Mutating a helical minibinder against the protease Prp

The target was Prp, a ribosomal processing cysteine protease from Ligilactobacillus saerimneri. Its binding site was a mostly helical surface, with hydrophobic patches on either side of a polar middle and a loop at one end.

Target sequence: MIRVKFYYHEKQLSGFQLRGHAESGPYGQDIVCAAVSMLTINTINSIEELAGIDPGDFQQYYANQKDGGDIKFKLTAAQAQDERVALLLASFKLGIKTTAEQYKDFITIKN

Starting binder sequence: MSPEVLRAMISASKMELSAFRKLIEKFGSDSPEMKKFKKEYESRTNSRISRLEAMLKKAEEEEQ

Backbone model:
């Protein structure tokens, strides 16, 4: 089960957390993990490369290699106000919601 | 990497591109900076999809 949480500064989407172990399950979990990983990588890289936010400016970013995935991505309120960042994060949220609808048994979105 | 995994990555990338196009059309400003950003995002994402599609074709041939 992949657990997705979205972070906000007031009402502005500013980040996300992904937790879970998609590699430790039935065949269909590998496909879902690949889809979520692609969305995550594209979004983080686009924020860095296209919106010009350096990797060192992330508030918290983790990779957990032994206990399954645990990725936090958090921007400051000022960074989240950037129009390009807002569009990239909104695109990510919509992509995650669409993937979760297709794979309800493998992804849950927490509030 | 298996064809099924590659198909999932391609599908996810295409869904994200579709979402981006809808959101920037609805909410994006009509500035030169935003037009440049849109072009760069689309170009970069389409290049990734093309590379994944090439990897998929190769992976399917190797399973044959």
């Amino acid at each position: 089960m992949i657990r997705v949480k979205f972070y906000y500064h007031e009402k502005q989407l500013s980040g996300f957390q992904l937790r879970g172990h998609a590699e430790s399950g039935p065949y269909g979990q590998d496909i879902v993990c690949a889809a979520v990983s692609m969305l995550t990588i594209n979004t983080i890289n686009s924020i860095e490369e296209l919106a010009g936010i350096d990797p060192g400016d992330f508030q918290q970013y983790y990779a957990n290699q032994k206990d399954g995935g645990d990725i936090k991505f958090k921007l400051t309120a000022a960074q989240a106000q950037d129009e390009r960042v807002a569009l990239l994060l909104a695109s990510f949220k919509l992509g995650i919601k669409t993937t979760a609808e297709q794979y309800k048994d493998f992804i849950t979105i927490k509030n | 990497m298996s064809p099924e995994v590659l198909r999932a990555m391609i599908s996810a990338s295409k869904m994200e591109l579709s979402a981006f196009r809808k959101l920037i059309e609805k909410f994006g400003s009509d500035s030169p900076e935003m037009k440049k950003f849109k072009k760069e995002y689309e170009s970069r994402t389409n290049s990734r999809i093309s590379r994944l599609e090439a990897m998929l074709k190769k992976a399917e041939e190797e399973e044959q």

All structures and effects described here were predicted by a model and, though plausible, have not been verified by experiment.

The 64-residue binder laid two helices on the site. The first ran from target Ile31 past Leu39 to Leu87, while the second covered target Leu50 and Leu88 and reached back to Asn42 and Met38. Each round mutated the reference, meaning the best design so far, and was judged against it.

In round 1, Met9Tyr + Phe37Asp was a large loss for predicted binding. Met9 had rested on target Ala34 and Met38, and Phe37 on target Leu50, Arg84 and Leu88. The variant could not be placed reliably. Burying a carboxylate between two leucines was probably costly, although the bulkier tyrosine may have contributed.

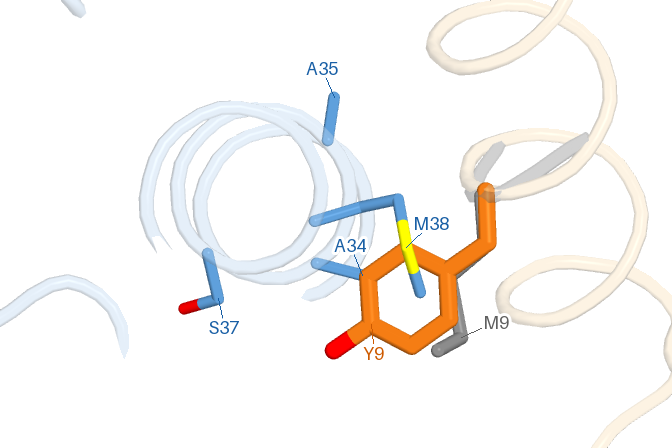
Met9Tyr overlaid on the reference pose near target Ala34 and Met38, with the old side chain gray, the new one orange and target residues blue. Here and below, any dashes link polar atoms that lie close in one sampled model; the discussion ignores those that don't recur across predictions.

Round 2 introduced Ser18Asp + Tyr41Gln + Arg44Tyr, and the result was an improvement in modelled binding. Position 41 moved its hydrogen bond from target Asn42 to Ser46 and still touched Leu50 and Leu88. Position 44 gave up a salt bridge with target Glu49 and lay against Asn45 and Leu50, while binder Ser13 gained a hydrogen bond to target Asn42. Position 18 made no lasting contact, so the second helix was the likelier source of the gain. All three mutations were carried forward.

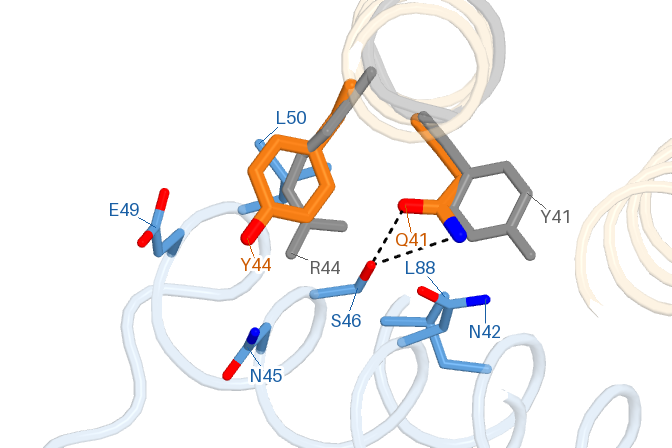
Tyr41Gln + Arg44Tyr among target Asn42, Asn45, Ser46, Glu49 and Leu50.

With Val5Glu in round 3, predicted affinity increased. Valine had touched target Gln29, whereas the longer glutamate reached Asp30 and Ala34. This brought two negative charges close together, so the contacts did not fully explain the gain. Glu5 joined the reference.

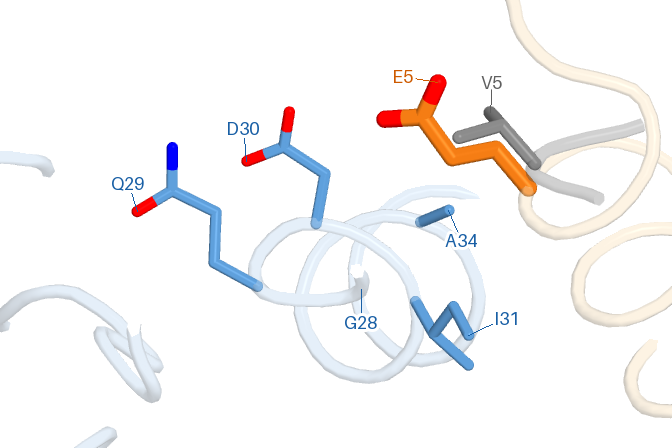
Val5Glu beside target Gln29, Asp30 and Ala34.

For Ile24Val + Phe37Asp + Arg48Lys in round 4, computed affinity was severely compromised. No dependable complex emerged. In the reference, Ile24 had covered target Leu87, and Arg48 had hydrogen-bonded to target Asn42. Phe37Asp, shared with round 1, was the most drastic change and the main suspect, though it was never tested alone.

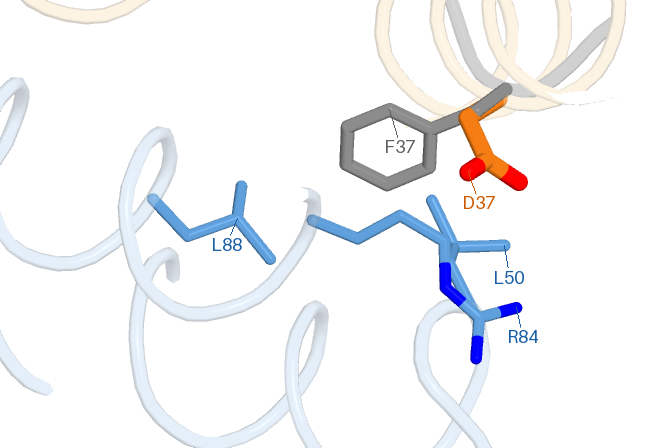
Phe37Asp overlaid on the reference pose, with target Leu50, Arg84 and Leu88.

In round 5, Phe20Asp alone was a large loss for predicted binding. The ring had lain against target Leu88, and the aspartate instead formed a hydrogen bond with target Ser91. That bond apparently could not repay the lost hydrophobic packing and the cost of stripping water from a charge. The bond between binder Ser13 and target Asn42 also disappeared.

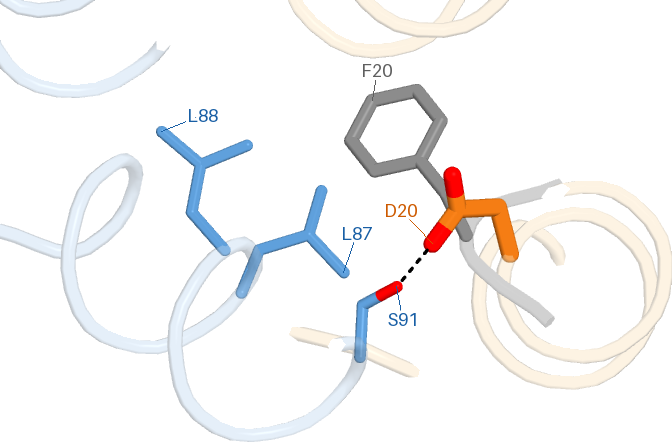
Phe20Asp facing target Leu87, Leu88 and Ser91.

Introducing Gln41Lys + Arg48Thr in round 6 improved modelled binding. Lysine kept the hydrogen bond to target Ser46 and the contacts with Leu50 and Leu88, a setting suited to a hydrocarbon stem with a polar tip. Threonine let go of target Asn42 but stayed on Met38. Hydrogen bonds also appeared from binder Ser2 to target Gln29 and from binder Tyr44 to target Asn45. Neither mutation could be credited separately, and both entered the reference.

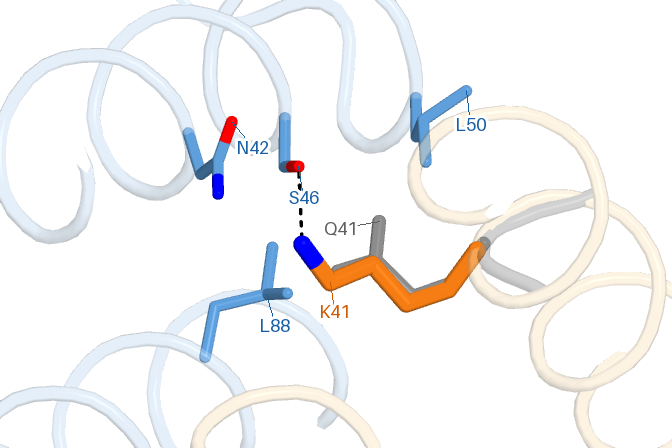
Gln41Lys near target Asn42, Ser46, Leu50 and Leu88.

With Met9Ile + Phe27Ile + Phe37Met in round 7, expected affinity fell sharply. The model found no trustworthy placement, leaving no new contacts to inspect. Phe27 had only grazed target Glu83 and Leu87, whereas Met9 and Phe37 had occupied hydrophobic patches. Since every replacement was nonpolar, shape probably mattered, or perhaps the weaker helix preference of branched isoleucine.

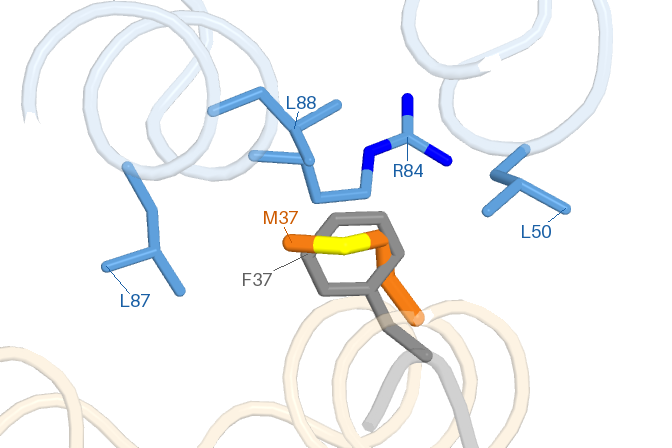
Phe37Met with target Leu50, Arg84, Leu87 and Leu88.

Predicted affinity for Glu5Arg + Gly28Leu + Lys41Arg, in round 8, was badly compromised. Arg41 reproduced the contacts of lysine, and Arg5 kept a hydrogen bond to the backbone of target Asp30 while leaving Gln29 and Ile31. Leu28 found no stable partner, and neighbouring binder Ser29 lost its backbone hydrogen bond to target Glu83. Glycine permits turns that leucine resists, so a distorted binder loop was one possible cause.

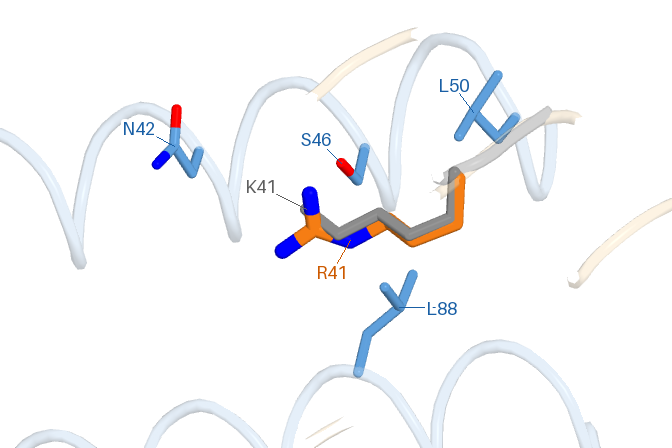
Lys41Arg beside target Ser46, Leu50 and Leu88.

In round 9, Glu4Val + Thr48Ile was binding-neutral in the model. Val4 settled on target Ile31, which Glu4 had only brushed, but binder Glu5 lost its own contact there. Ile48 touched target Met38 just as threonine had. Packing seemed to have been merely redistributed, and the reference stood.

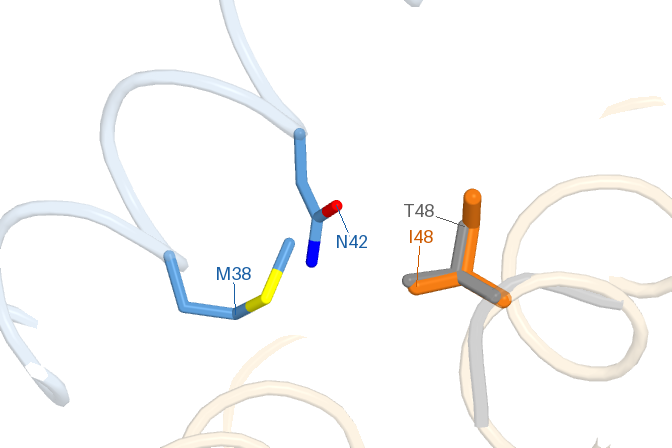
Thr48Ile next to target Met38 and Asn42.

Round 10 introduced Leu23Met + Phe37Tyr and produced no real shift in predicted binding. Methionine took over the contacts of leucine with target Ala90 and Ser91. Tyrosine preserved the ring's packing and added a hydrogen bond to the backbone of target Arg84, while binder Tyr44 lost its bond to target Asn45. Neither mutation was kept.

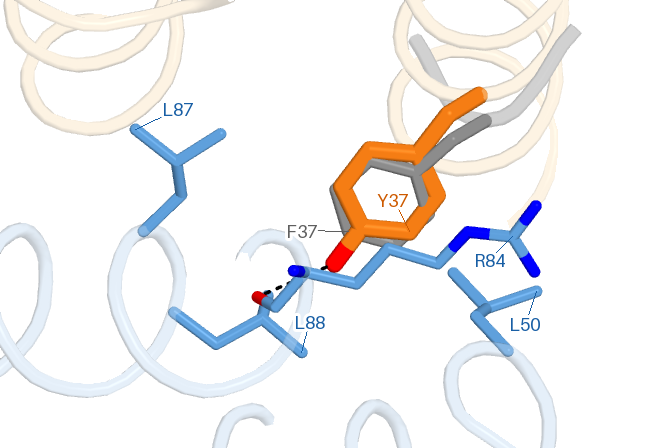
Phe37Tyr among target Leu50, Arg84, Leu87 and Leu88.

With Lys35Arg + Thr48Lys in round 11, computed affinity stayed about level. Position 35 had no persistent partner in either form. Lys48 left target Met38 and only skimmed Asn42, which suggested that this reference depended little on position 48.

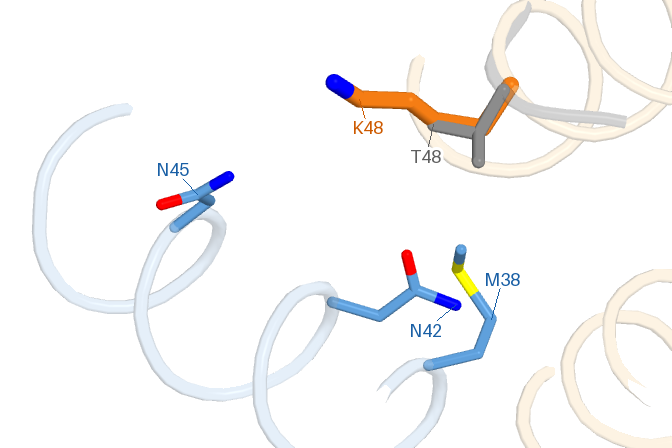
Thr48Lys near target Met38, Asn42 and Asn45.

For Met15Ile in round 12, predicted affinity was essentially unaltered. The shorter isoleucine no longer reached target Leu39 but still covered Gly95 and Thr98, which was apparently enough. The reference retained methionine.

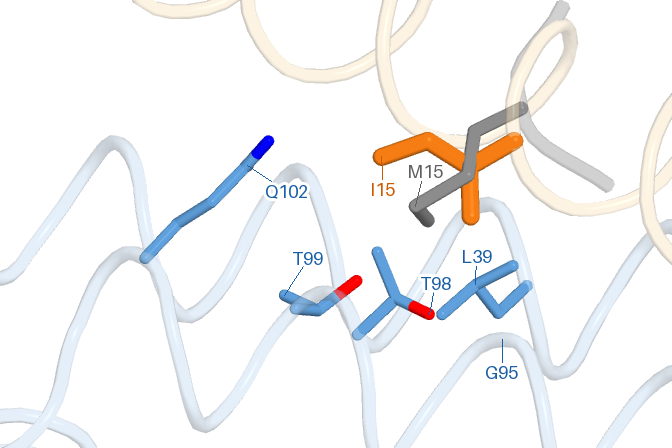
Met15Ile facing target Leu39, Gly95 and Thr98.

In round 13, Ser2Tyr + Ala12Trp was a loss for modelled binding. Tyr2 still touched target Gln29 but lacked the hydrogen bond. Ala12 had fitted against target Ala35 and Leu39, whereas tryptophan left Leu39 and extended to Thr99 and Tyr103. Binder Ala8 and Met15 also lost contacts, as though the large ring had propped the first helix away from the surface.

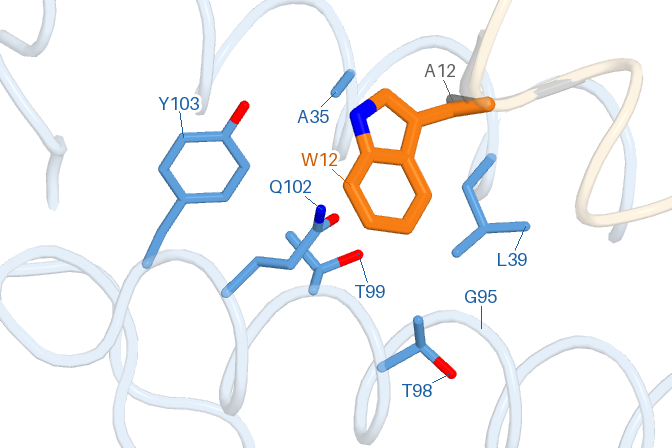
Ala12Trp with target Ala35, Leu39, Thr99 and Tyr103.

Introducing Lys22Ile + Phe37Leu in round 14 brought no appreciable shift in predicted binding. Position 22 remained out of steady contact. Leu37 held on to target Leu50 and Arg84, though not Leu88. An aromatic ring therefore seemed dispensable here when a suitably shaped hydrophobic group replaced it.

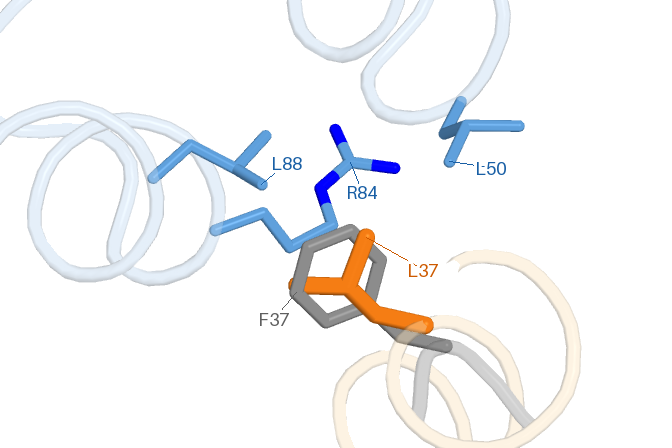
Phe37Leu beside target Leu50, Arg84 and Leu88.

With Glu5Tyr in round 15, expected affinity held roughly steady. Tyrosine lay across target Gln29, Asp30 and Ala34 without the backbone hydrogen bond that glutamate had made. Its broad surface may have compensated, and a negative charge did not appear necessary.

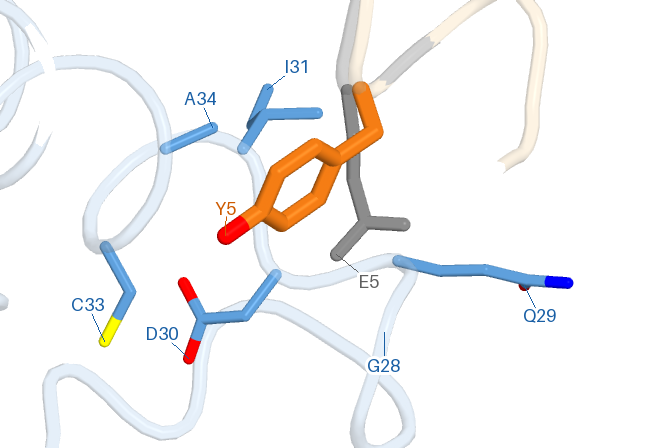
Glu5Tyr near target Gln29, Asp30, Ile31 and Ala34.

Computed affinity for Glu5Val + Ser13Ala + Met34Phe, in round 16, was compromised. Val5 touched only target Gln29, and Ala13 exchanged the hydrogen bond to target Asn42 for contact with Met38. Phe34 added target Leu87 to the existing Glu83 contact, but binder Ser29 lost its backbone bond to that glutamate, and binder Ser2 left target Gln29. Lost polar contacts may have outweighed the new packing.

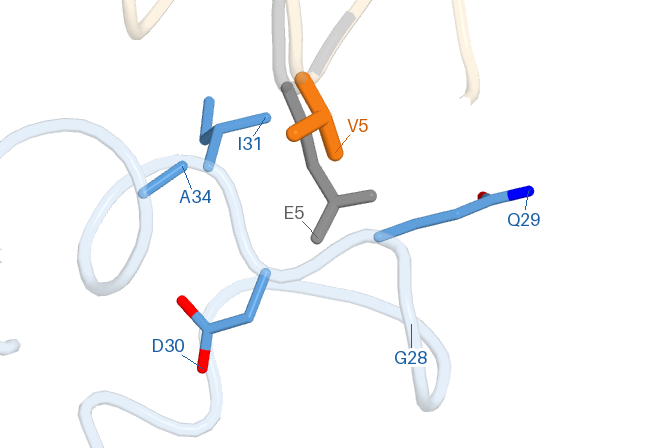
Glu5Val with target Gln29, Asp30, Ile31 and Ala34.

In round 17, Glu5Ile + Met34Phe was a loss for predicted binding. Isoleucine rested on target Asp30, Ile31 and Ala34 without a hydrogen bond. Phe34 again reached target Leu87, and the same bonds from binder Ser2 and Ser29 vanished. The repetition suggested that a rigid ring at position 34 disturbed the nearby binder loop.

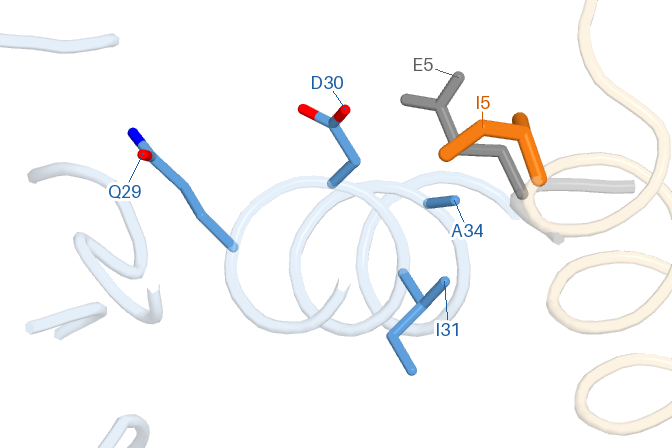
Glu5Ile beside target Asp30, Ile31 and Ala34.

Round 18 introduced Glu5Val alone, with no clear shift in modelled binding. Valine kept only the contact with target Gln29, from which binder Ser2 withdrew. Those losses were evidently tolerable, pointing to the other mutations in round 16, particularly Met34Phe, which round 17 shared. Glutamate's advantage in round 3 was not seen in this later background, and the contacts did not show why.

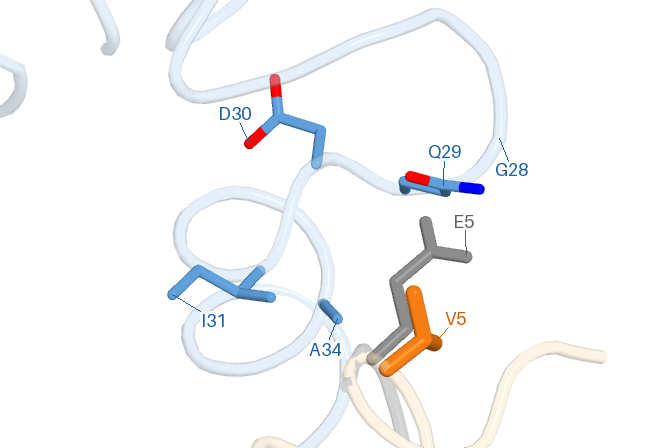
Glu5Val alongside target Gly28, Gln29, Asp30, Ile31 and Ala34.

With Tyr44Phe in round 19, predicted affinity stayed about the same. Removing the hydroxyl removed the hydrogen bond to target Asn45, but the ring lay against target Asn45, Glu49 and Leu50. Packing apparently served as well as the bond.

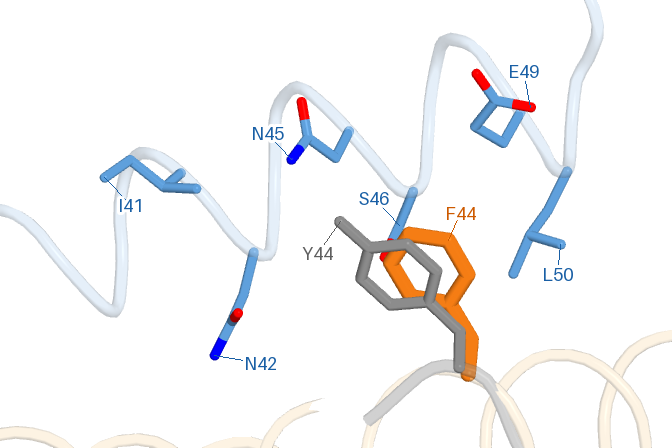
Tyr44Phe among target Asn45, Glu49 and Leu50.

The best design overall was the reference established in round 6. It differed from the start by Val5Glu + Ser18Asp + Tyr41Lys + Arg44Tyr + Arg48Thr and was predicted to bind far better.

Final binder sequence: MSPEELRAMISASKMELDAFRKLIEKFGSDSPEMKKFKKEKESYTNSTISRLEAMLKKAEEEEQ

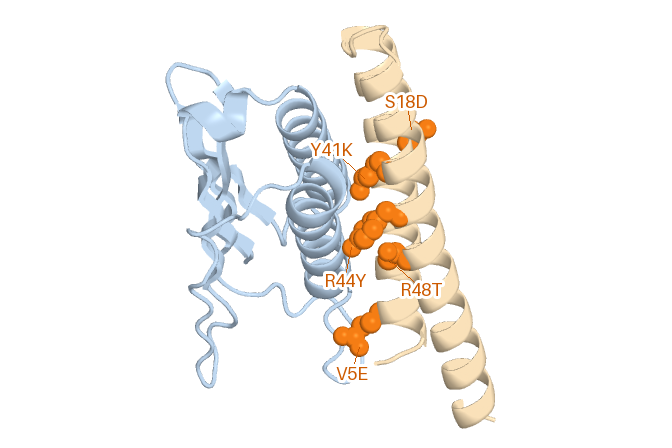
The whole final complex, with the target pale blue, the binder pale orange and the side chains that differ from the start as orange spheres.

Taken together, the predictions favored hydrophobic cover for the patch around target Leu50 and Leu88, supplied by phenylalanine at binder position 20 and phenylalanine, tyrosine or leucine at 37. Along the first helix they favored keeping Met9 against target Ala34 and Met38, a small residue at 12, and nonpolar side chains at 15 and 23. Near the polar middle, the preferred combination had binder Ser13 bonding to target Asn42, binder Lys41 bonding to target Ser46, and an aromatic ring at 44. Binder positions 5 and 48 were more permissive, accepting glutamate, tyrosine or valine at the former and threonine, isoleucine or lysine at the latter.

The clearest thing to avoid was aspartate in the hydrophobic patch, shown directly at binder position 20 and implied at 37. On the weaker evidence of combined mutations, the predictions also disfavored a bulky ring at 12 or 34, replacing Met9 and Phe37 together, and replacing Gly28 in the binder loop that held target Glu83.